# Designing a nanobody against chorismate mutase

A tyrosine stands on one of this target's helices, near a lysine and close to a helical stretch bearing a histidine, a glutamate and a valine. The target is chorismate mutase from an Alphaproteobacteria bacterium, and the binder is a 117-residue nanobody.

Target sequence: MKELTPLRKKIDALDDQIIDLLGQRLGIIHEVSVIKAQQDIAPVLEDRVIQVRERAVQRAVALGYDADFIRGLYQDLIDYSCHVEQSYKDKNNKALHIQKDQA

Starting nanobody: EVQLVESGGGLVQTGGSLRLSCTASGSTSNIFLLGWYRQVPGTQYELVAGIFSTGSIYYEDSVKGRFTISRDNAKNTLYLQMNSLKPEDTGMYYCAGVDGLTVDYSWGQGTQVTVSS

Predicted structure:
């Protein structure tokens, strides 16, 4: 127990940094969501999805991670991001129709 | 929940200026985009300018260089400085906030901007 406490503190600090970076990434996804909606660009671009995922896998394998683990992790992250983008697109279109009816 | 109240609209000559204000009450901590939409007669609503929670700013192409959006966090107020106004800018201007989790919109009541020739 005593020997694990300092290592658990180190893991907690790293996990905090990971969550902070995910938050920063989500902020950028929000900006992307607006740009794509304004330019009528689809949320899911298959070539870009593959590029993002496989780039992450390549870098993580060089650090000693299992490729399938990282591929799954990044696929979940990408799926969440695409869901955010689609939700914005759907809600933006709906908001425009609602305001038109009330004008 | 957030409530938004706009002010500052009016009648102005071509080339004139107006400053719109939007005061928020309630929490804006979950809002990822706080901005101005407008409805120009005969058109759909469009996002004119917005401030993201990241601090980044969006402008629609037709207003770049003429409009400036800013935020005073101490007053919970969003501003739109509208310079070099054109008749095409005539419309109802709405302050809106978009929730980052739900993507639900909160709308103000709107303020009319009319630009005469």

All structures and binding effects here come from computer prediction rather than laboratory measurement. Positions are numbered sequentially along each chain, not by an antibody scheme.

At the start, the binder's CDR2 loop sits by target E31, while CDR3 lies along target S87 to A95. F32 in CDR1 spans both regions, touching target H30, V34 and Y88. Each variant is made from, and compared with, the best design so far, called the working design.

## F to H at position 52

Would I regret ordering F to H at position 52?

Result: Probably; predicted binding gets much worse. In CDR2, F52 packs against target E31 and V34. With the smaller, more polar histidine, no reliable pose emerges, which suggests this spot needs a nonpolar surface.

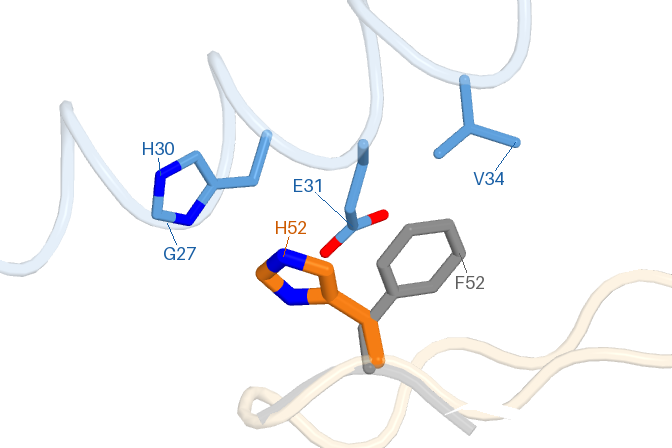
F to H at position 52, laid onto the earlier pose by target H30, E31 and V34, with the old side chain gray, the new one orange and target residues blue. In every panel, a dashed line is a polar contact in that particular model; the text counts only contacts that most of the models share.

## T to V at position 54

Where does T to V at position 54 stand relative to the working design?

Result: Behind it in predicted binding. T54, also in CDR2, rests on target G27 and hydrogen-bonds to E31, whereas valine only grazes them. Valine has nearly the same shape but no hydroxyl, so the lost hydrogen bond is the likely cause.

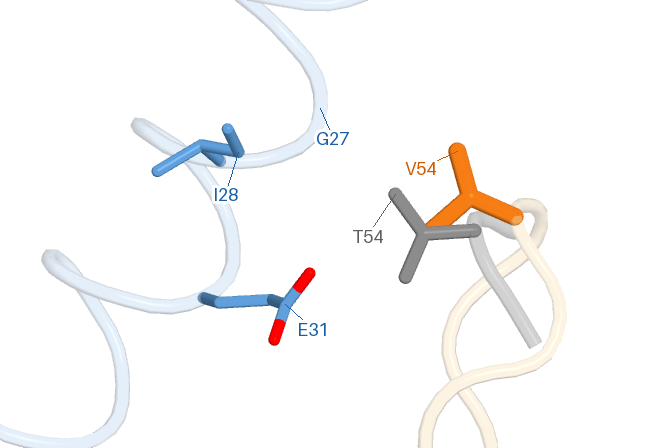
T to V at position 54, near target G27, I28 and E31.

## F to S at position 52

Does F to S at position 52 weaken or strengthen binding?

Result: It greatly weakens predicted binding. The binder has no dependable placement, and serine is probably too small to cover target E31 and V34 as the ring does.

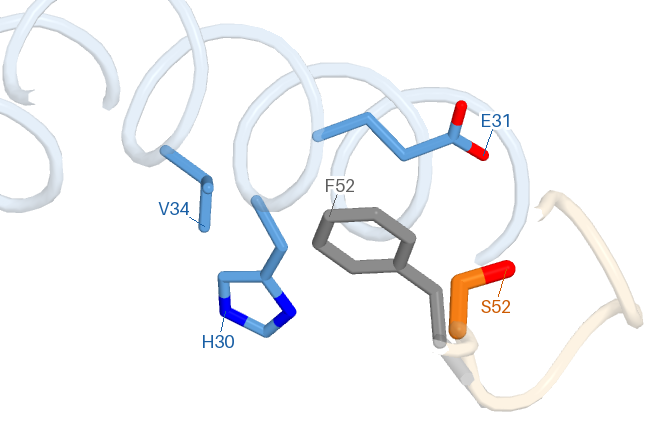
F to S at position 52, laid onto the earlier pose by target H30, E31 and V34.

## T to K at position 54

Does T to K at position 54 leave affinity intact?

Result: No, predicted affinity drops. Lysine might seem a natural partner for target E31, but it gives up threonine's contacts and merely brushes target G23 and Q24. The pose shifts: binder F32 trades target V34 and Y88 for E31, and binder T102 loses its backbone hydrogen bond to K91. New packing by binder L33 and Y105 apparently cannot compensate.

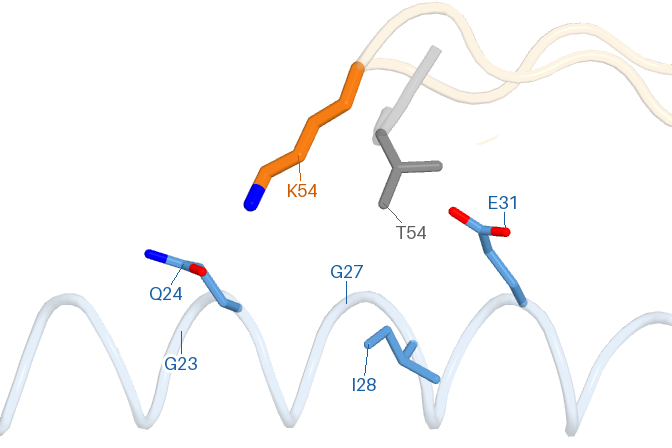
T to K at position 54, near target G23, Q24, G27 and E31.

## F to P at position 52

Does F to P at position 52 cost us anything?

Result: Yes, much of the predicted binding is lost, and no convincing pose remains. Proline removes the ring lying on target E31 and V34 and may also distort the CDR2 backbone.

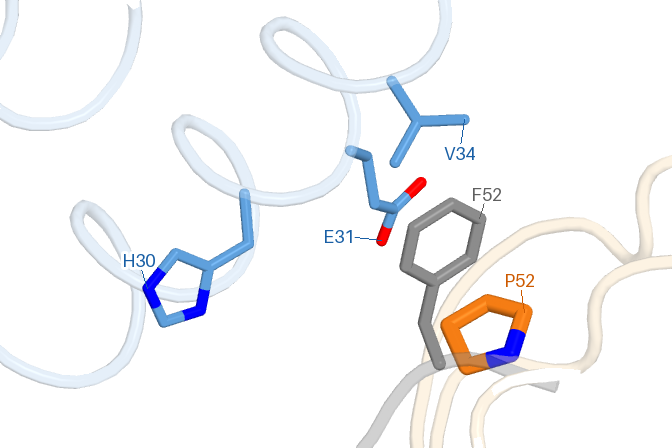
F to P at position 52, laid onto the earlier pose by target H30, E31 and V34.

## G to R at position 100

Is G to R at position 100 an order I would regret?

Result: Not really; predicted binding is about the same. At this CDR3 position, arginine only skims target H30, as glycine does. There seems to be room for a long side chain, but the working design keeps glycine.

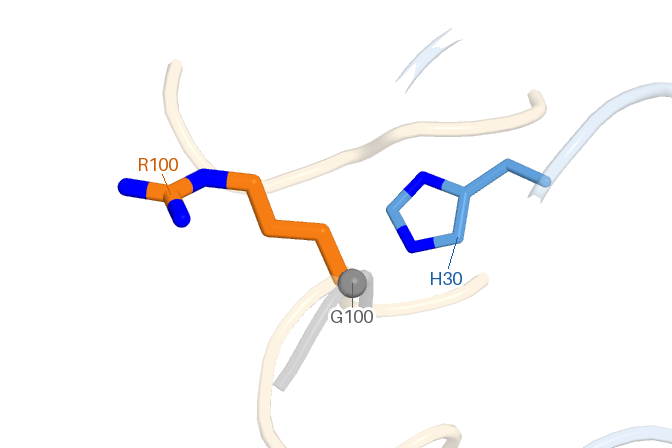
G to R at position 100, beside target H30.

## T to K at position 54 and V to F at position 98

Where do T to K at position 54 and V to F at position 98 leave the binder?

Result: Far behind the working design in predicted binding, with no reliable pose. K54 is already unfavorable alone. The steeper fall suggests that phenylalanine adds crowding in CDR3, where V98 packs on target Y88, though it is not tested separately.

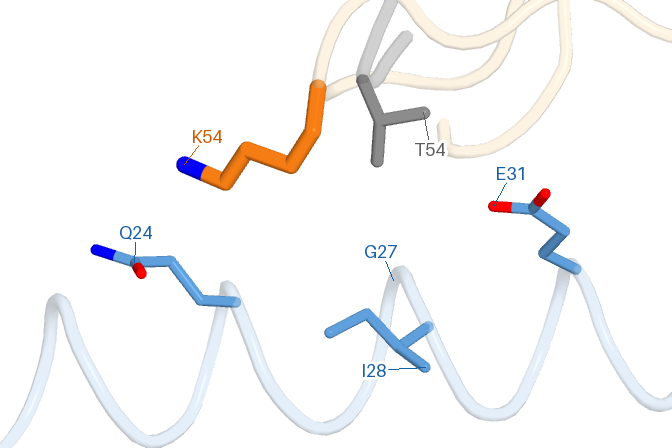
T to K at position 54, near target Q24, G27 and E31.

## S to I at position 56

Does S to I at position 56 strengthen or weaken binding?

Result: It sharply weakens predicted binding, and the pose becomes uncertain. S56 in CDR2 hydrogen-bonds to target E31. Isoleucine cannot, and it probably pushes nonpolar bulk against the charged carboxylate.

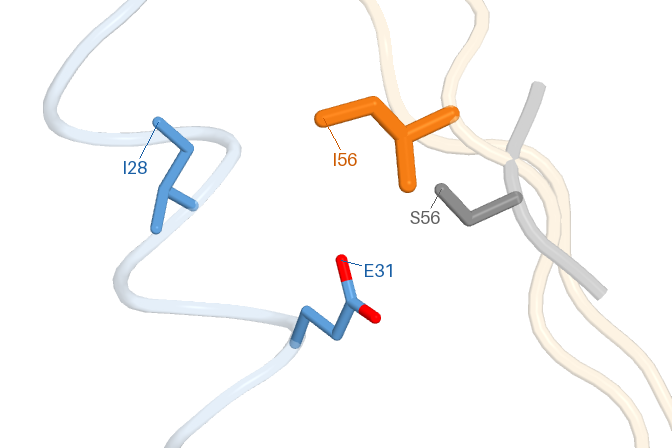
S to I at position 56, near target I28 and E31.

## Y to D at position 58 and D to E at position 104

Does affinity survive Y to D at position 58 with D to E at position 104?

Result: No, predicted affinity plunges, without a trustworthy pose. Aspartate removes the CDR2 ring that packs on target Q38. Glutamate keeps the charge but lengthens the CDR3 side chain that forms a salt bridge with target K91. Either could be responsible.

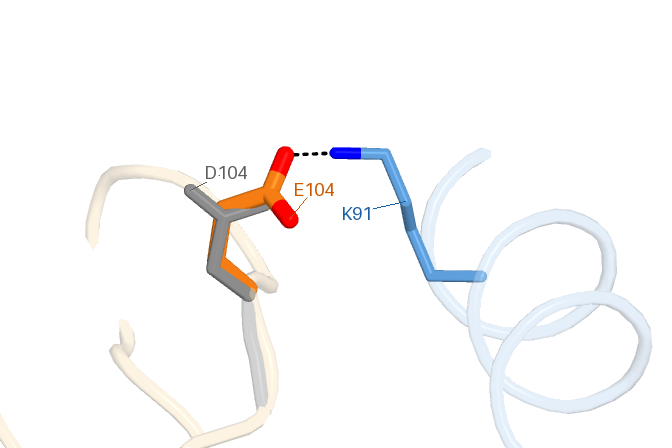
D to E at position 104, beside target K91.

## F to L at position 52

Is there a cost to F to L at position 52?

Result: Yes, predicted binding falls, though less than with histidine, serine or proline. The pose is again unresolved. Leucine's nonpolar character may help, but it seems a poor replacement for a flat ring against target E31 and V34.

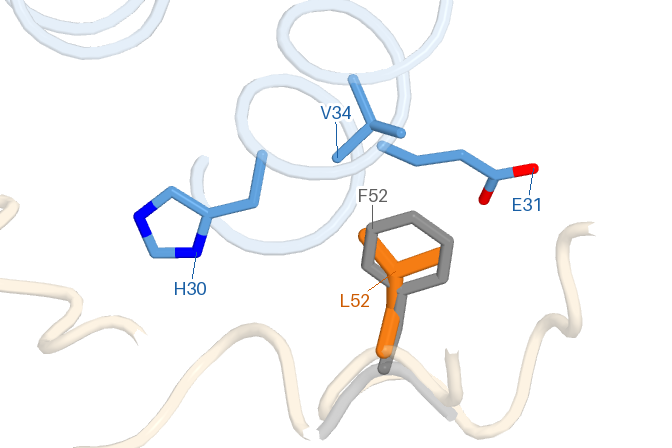
F to L at position 52, near target H30, E31 and V34.

## L to R at position 33 and S to K at position 56

Would I regret ordering L to R at position 33 with S to K at position 56?

Result: Probably; predicted binding is far worse, with no settled pose. Arginine puts a charge in CDR1 where L33 lightly touches target V34 and Y88, and lysine removes the hydroxyl that bonds to E31. Their effects cannot be separated.

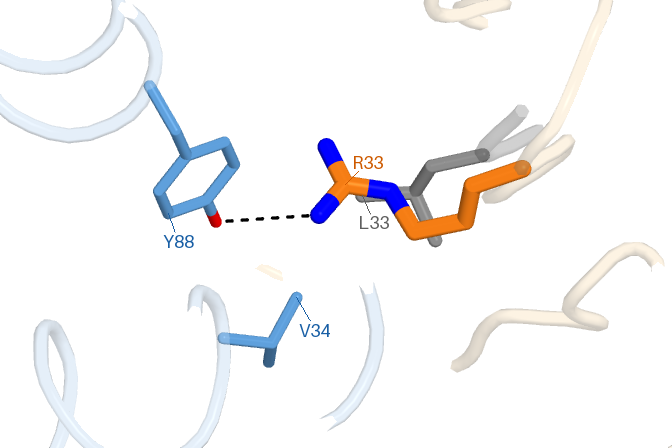
L to R at position 33, near target V34 and Y88.

## G to K at position 100

How does G to K at position 100 compare with the working design?

Result: It comes out ahead in predicted binding. Lysine packs on target H30, which glycine hardly reaches, although binder F32 loses its packing on V34. Since arginine brings neither that packing nor a gain, fit probably matters more than charge. K100 joins the working design.

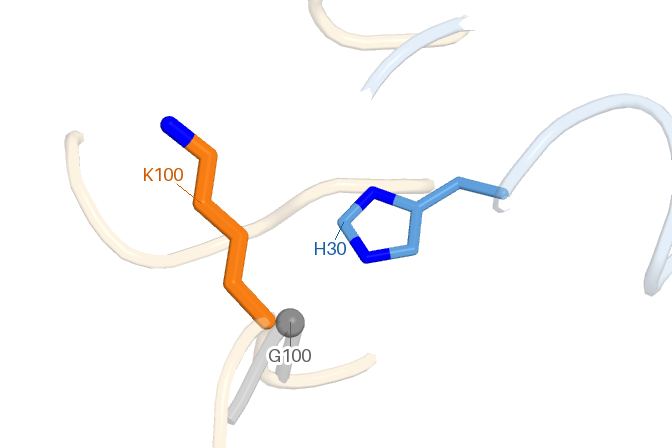
G to K at position 100, beside target H30.

## S to F at position 29 and Y to F at position 105

Do S to F at position 29 and Y to F at position 105 weaken or strengthen binding?

Result: They strengthen predicted binding. Position 29, in CDR1, makes no lasting target contact before or after. In CDR3, Y105 hydrogen-bonds to target Y88 and N92 and packs on K91, N92 and A95; F105 gives up the bonds and packs on Y88, K91 and N92. Binder K100 also gains a backbone hydrogen bond to target H30. Neither substitution can take sole credit, and both are carried forward.

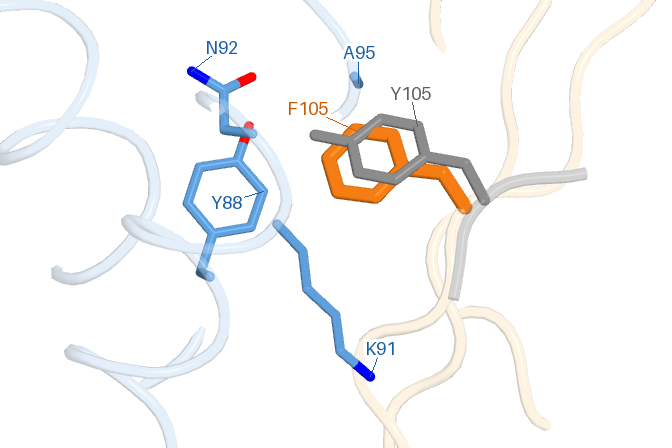
Y to F at position 105, among target Y88, K91, N92 and A95.

## V to F at position 103

Does V to F at position 103 leave affinity intact?

Result: Predicted affinity actually increases. In CDR3, V103 packs on target S87, Y88 and K91, and phenylalanine extends that coverage to V84. Binder Y58 gains a hydrogen bond to target Q38. Meanwhile, binder Y37 loses its hydrogen bond to target Y88, and binder F52 and K100 lose their packing and backbone bond to H30, respectively. The broader nonpolar contact plausibly outweighs these losses, and F103 is kept.

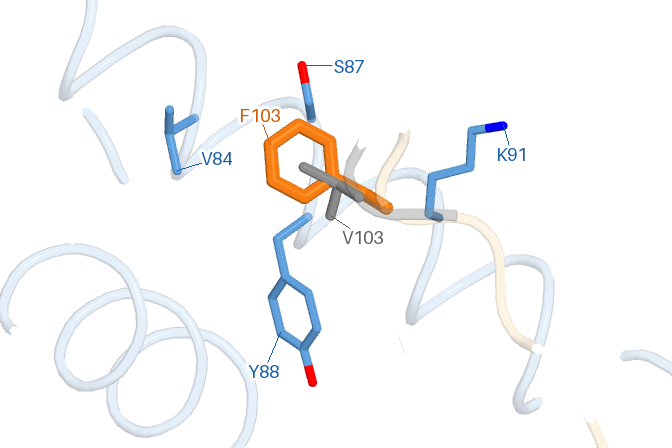
V to F at position 103, against target V84, S87, Y88 and K91.

## D to A at position 104 and F to Y at position 105

Do D to A at position 104 and F to Y at position 105 cost us anything?

Result: Yes, predicted binding declines. Alanine loses the salt bridge to target K91, and binder Y58 loses its hydrogen bond to Q38. Tyrosine regains hydrogen bonds to target Y88 and N92 but no longer packs on Y88. The missing salt bridge is a plausible cause, though the pairing leaves that open.

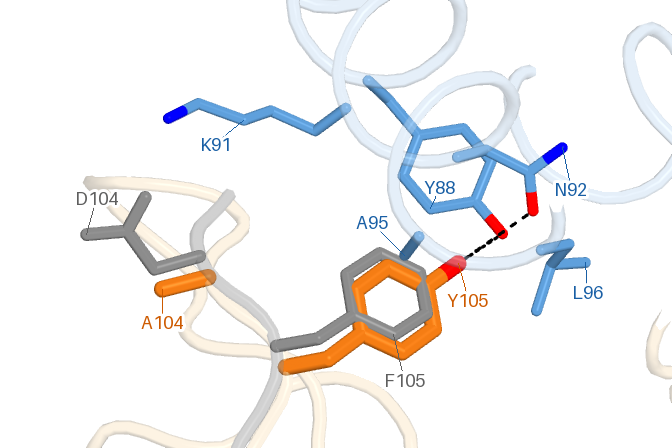
D to A at position 104 and F to Y at position 105, near target Y88, K91, N92 and A95.

## L to Y at position 33 and F to E at position 105

Would I regret ordering L to Y at position 33 with F to E at position 105?

Result: Probably; predicted binding is much poorer, and no credible pose appears. Tyrosine may crowd target V34 and Y88, while glutamate puts a charge where a ring packs on Y88, N92 and A95. Either or both could be at fault.

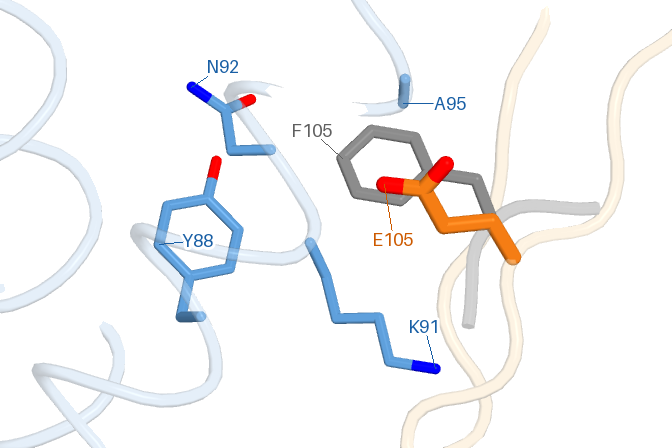
F to E at position 105, laid onto the earlier pose by target Y88, K91, N92 and A95.

## F to W at position 32 and F to P at position 103

Where does F to W at position 32 with F to P at position 103 stand?

Result: Far behind the working design in predicted binding. Tryptophan keeps the contacts with target H30, V34 and Y88, but proline loses V84, S87 and Y88, retaining only K91. Binder Y37 swaps packing on target L96 for a hydrogen bond to Y88, binder L47 leaves Q38, and binder F52 regains H30. The contacts point toward proline, without clearing tryptophan.

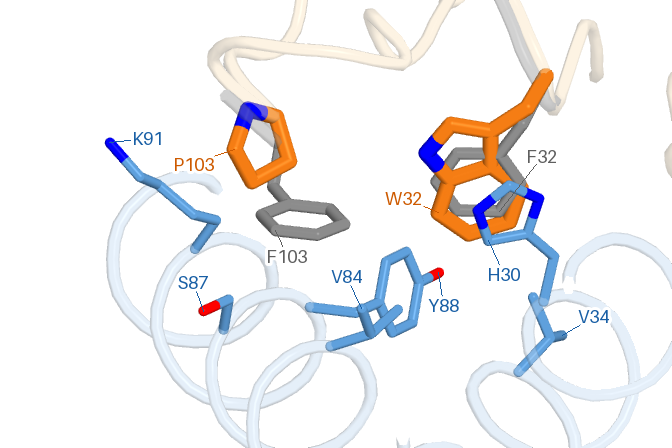
F to W at position 32 and F to P at position 103, near target H30, V34, V84, S87, Y88 and K91.

## F to Y at position 52

Does F to Y at position 52 weaken or strengthen binding?

Result: It severely weakens predicted binding, leaving no reliable pose. Tyrosine adds only a hydroxyl, so the space by target E31 and V34 may tolerate neither extra length nor polarity.

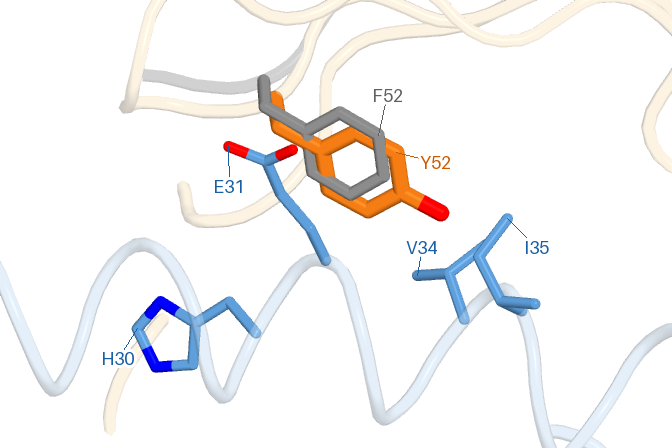
F to Y at position 52, laid onto the earlier pose by target H30, E31, V34 and I35.

## What this target wants from a binder

The best design carries S to F at position 29, G to K at position 100, V to F at position 103 and Y to F at position 105. Its predicted binding is far better than the starting nanobody's, and its modelled interface is moderately confident.

Final nanobody: EVQLVESGGGLVQTGGSLRLSCTASGSTFNIFLLGWYRQVPGTQYELVAGIFSTGSIYYEDSVKGRFTISRDNAKNTLYLQMNSLKPEDTGMYYCAGVDKLTFDFSWGQGTQVTVSS

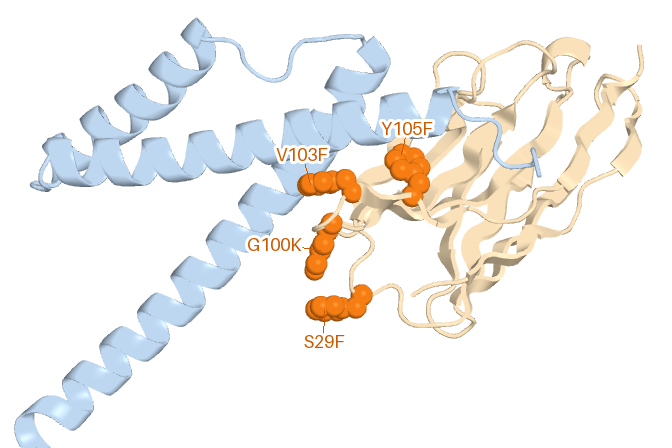
The final complex, with the target pale blue, the binder pale orange and side chains that differ from the start as orange spheres.

Around target E31 and V34, the predictions favor phenylalanine at binder position 52 over every replacement tried, along with small hydroxyl-bearing side chains at 54 and 56 that hydrogen-bond to E31. Lysine is favored at 100, although its packing on target H30 is not among the final design's main contacts.

Around target Y88, they favor nonpolar packing, most clearly from phenylalanine at binder position 103. Binder F32, V98 and F105 also pack there, D104 pairs with target K91, and Y58 holds Q38, though these positions are only tested in combinations. Framework residues Y37, Y45 and W107 cover target L96.

The predictions argue against replacing F52, trading the hydroxyls at 54 and 56 for nonpolar groups or lysine, and, more tentatively, removing the charge at 104 or the rings at 103 and 105.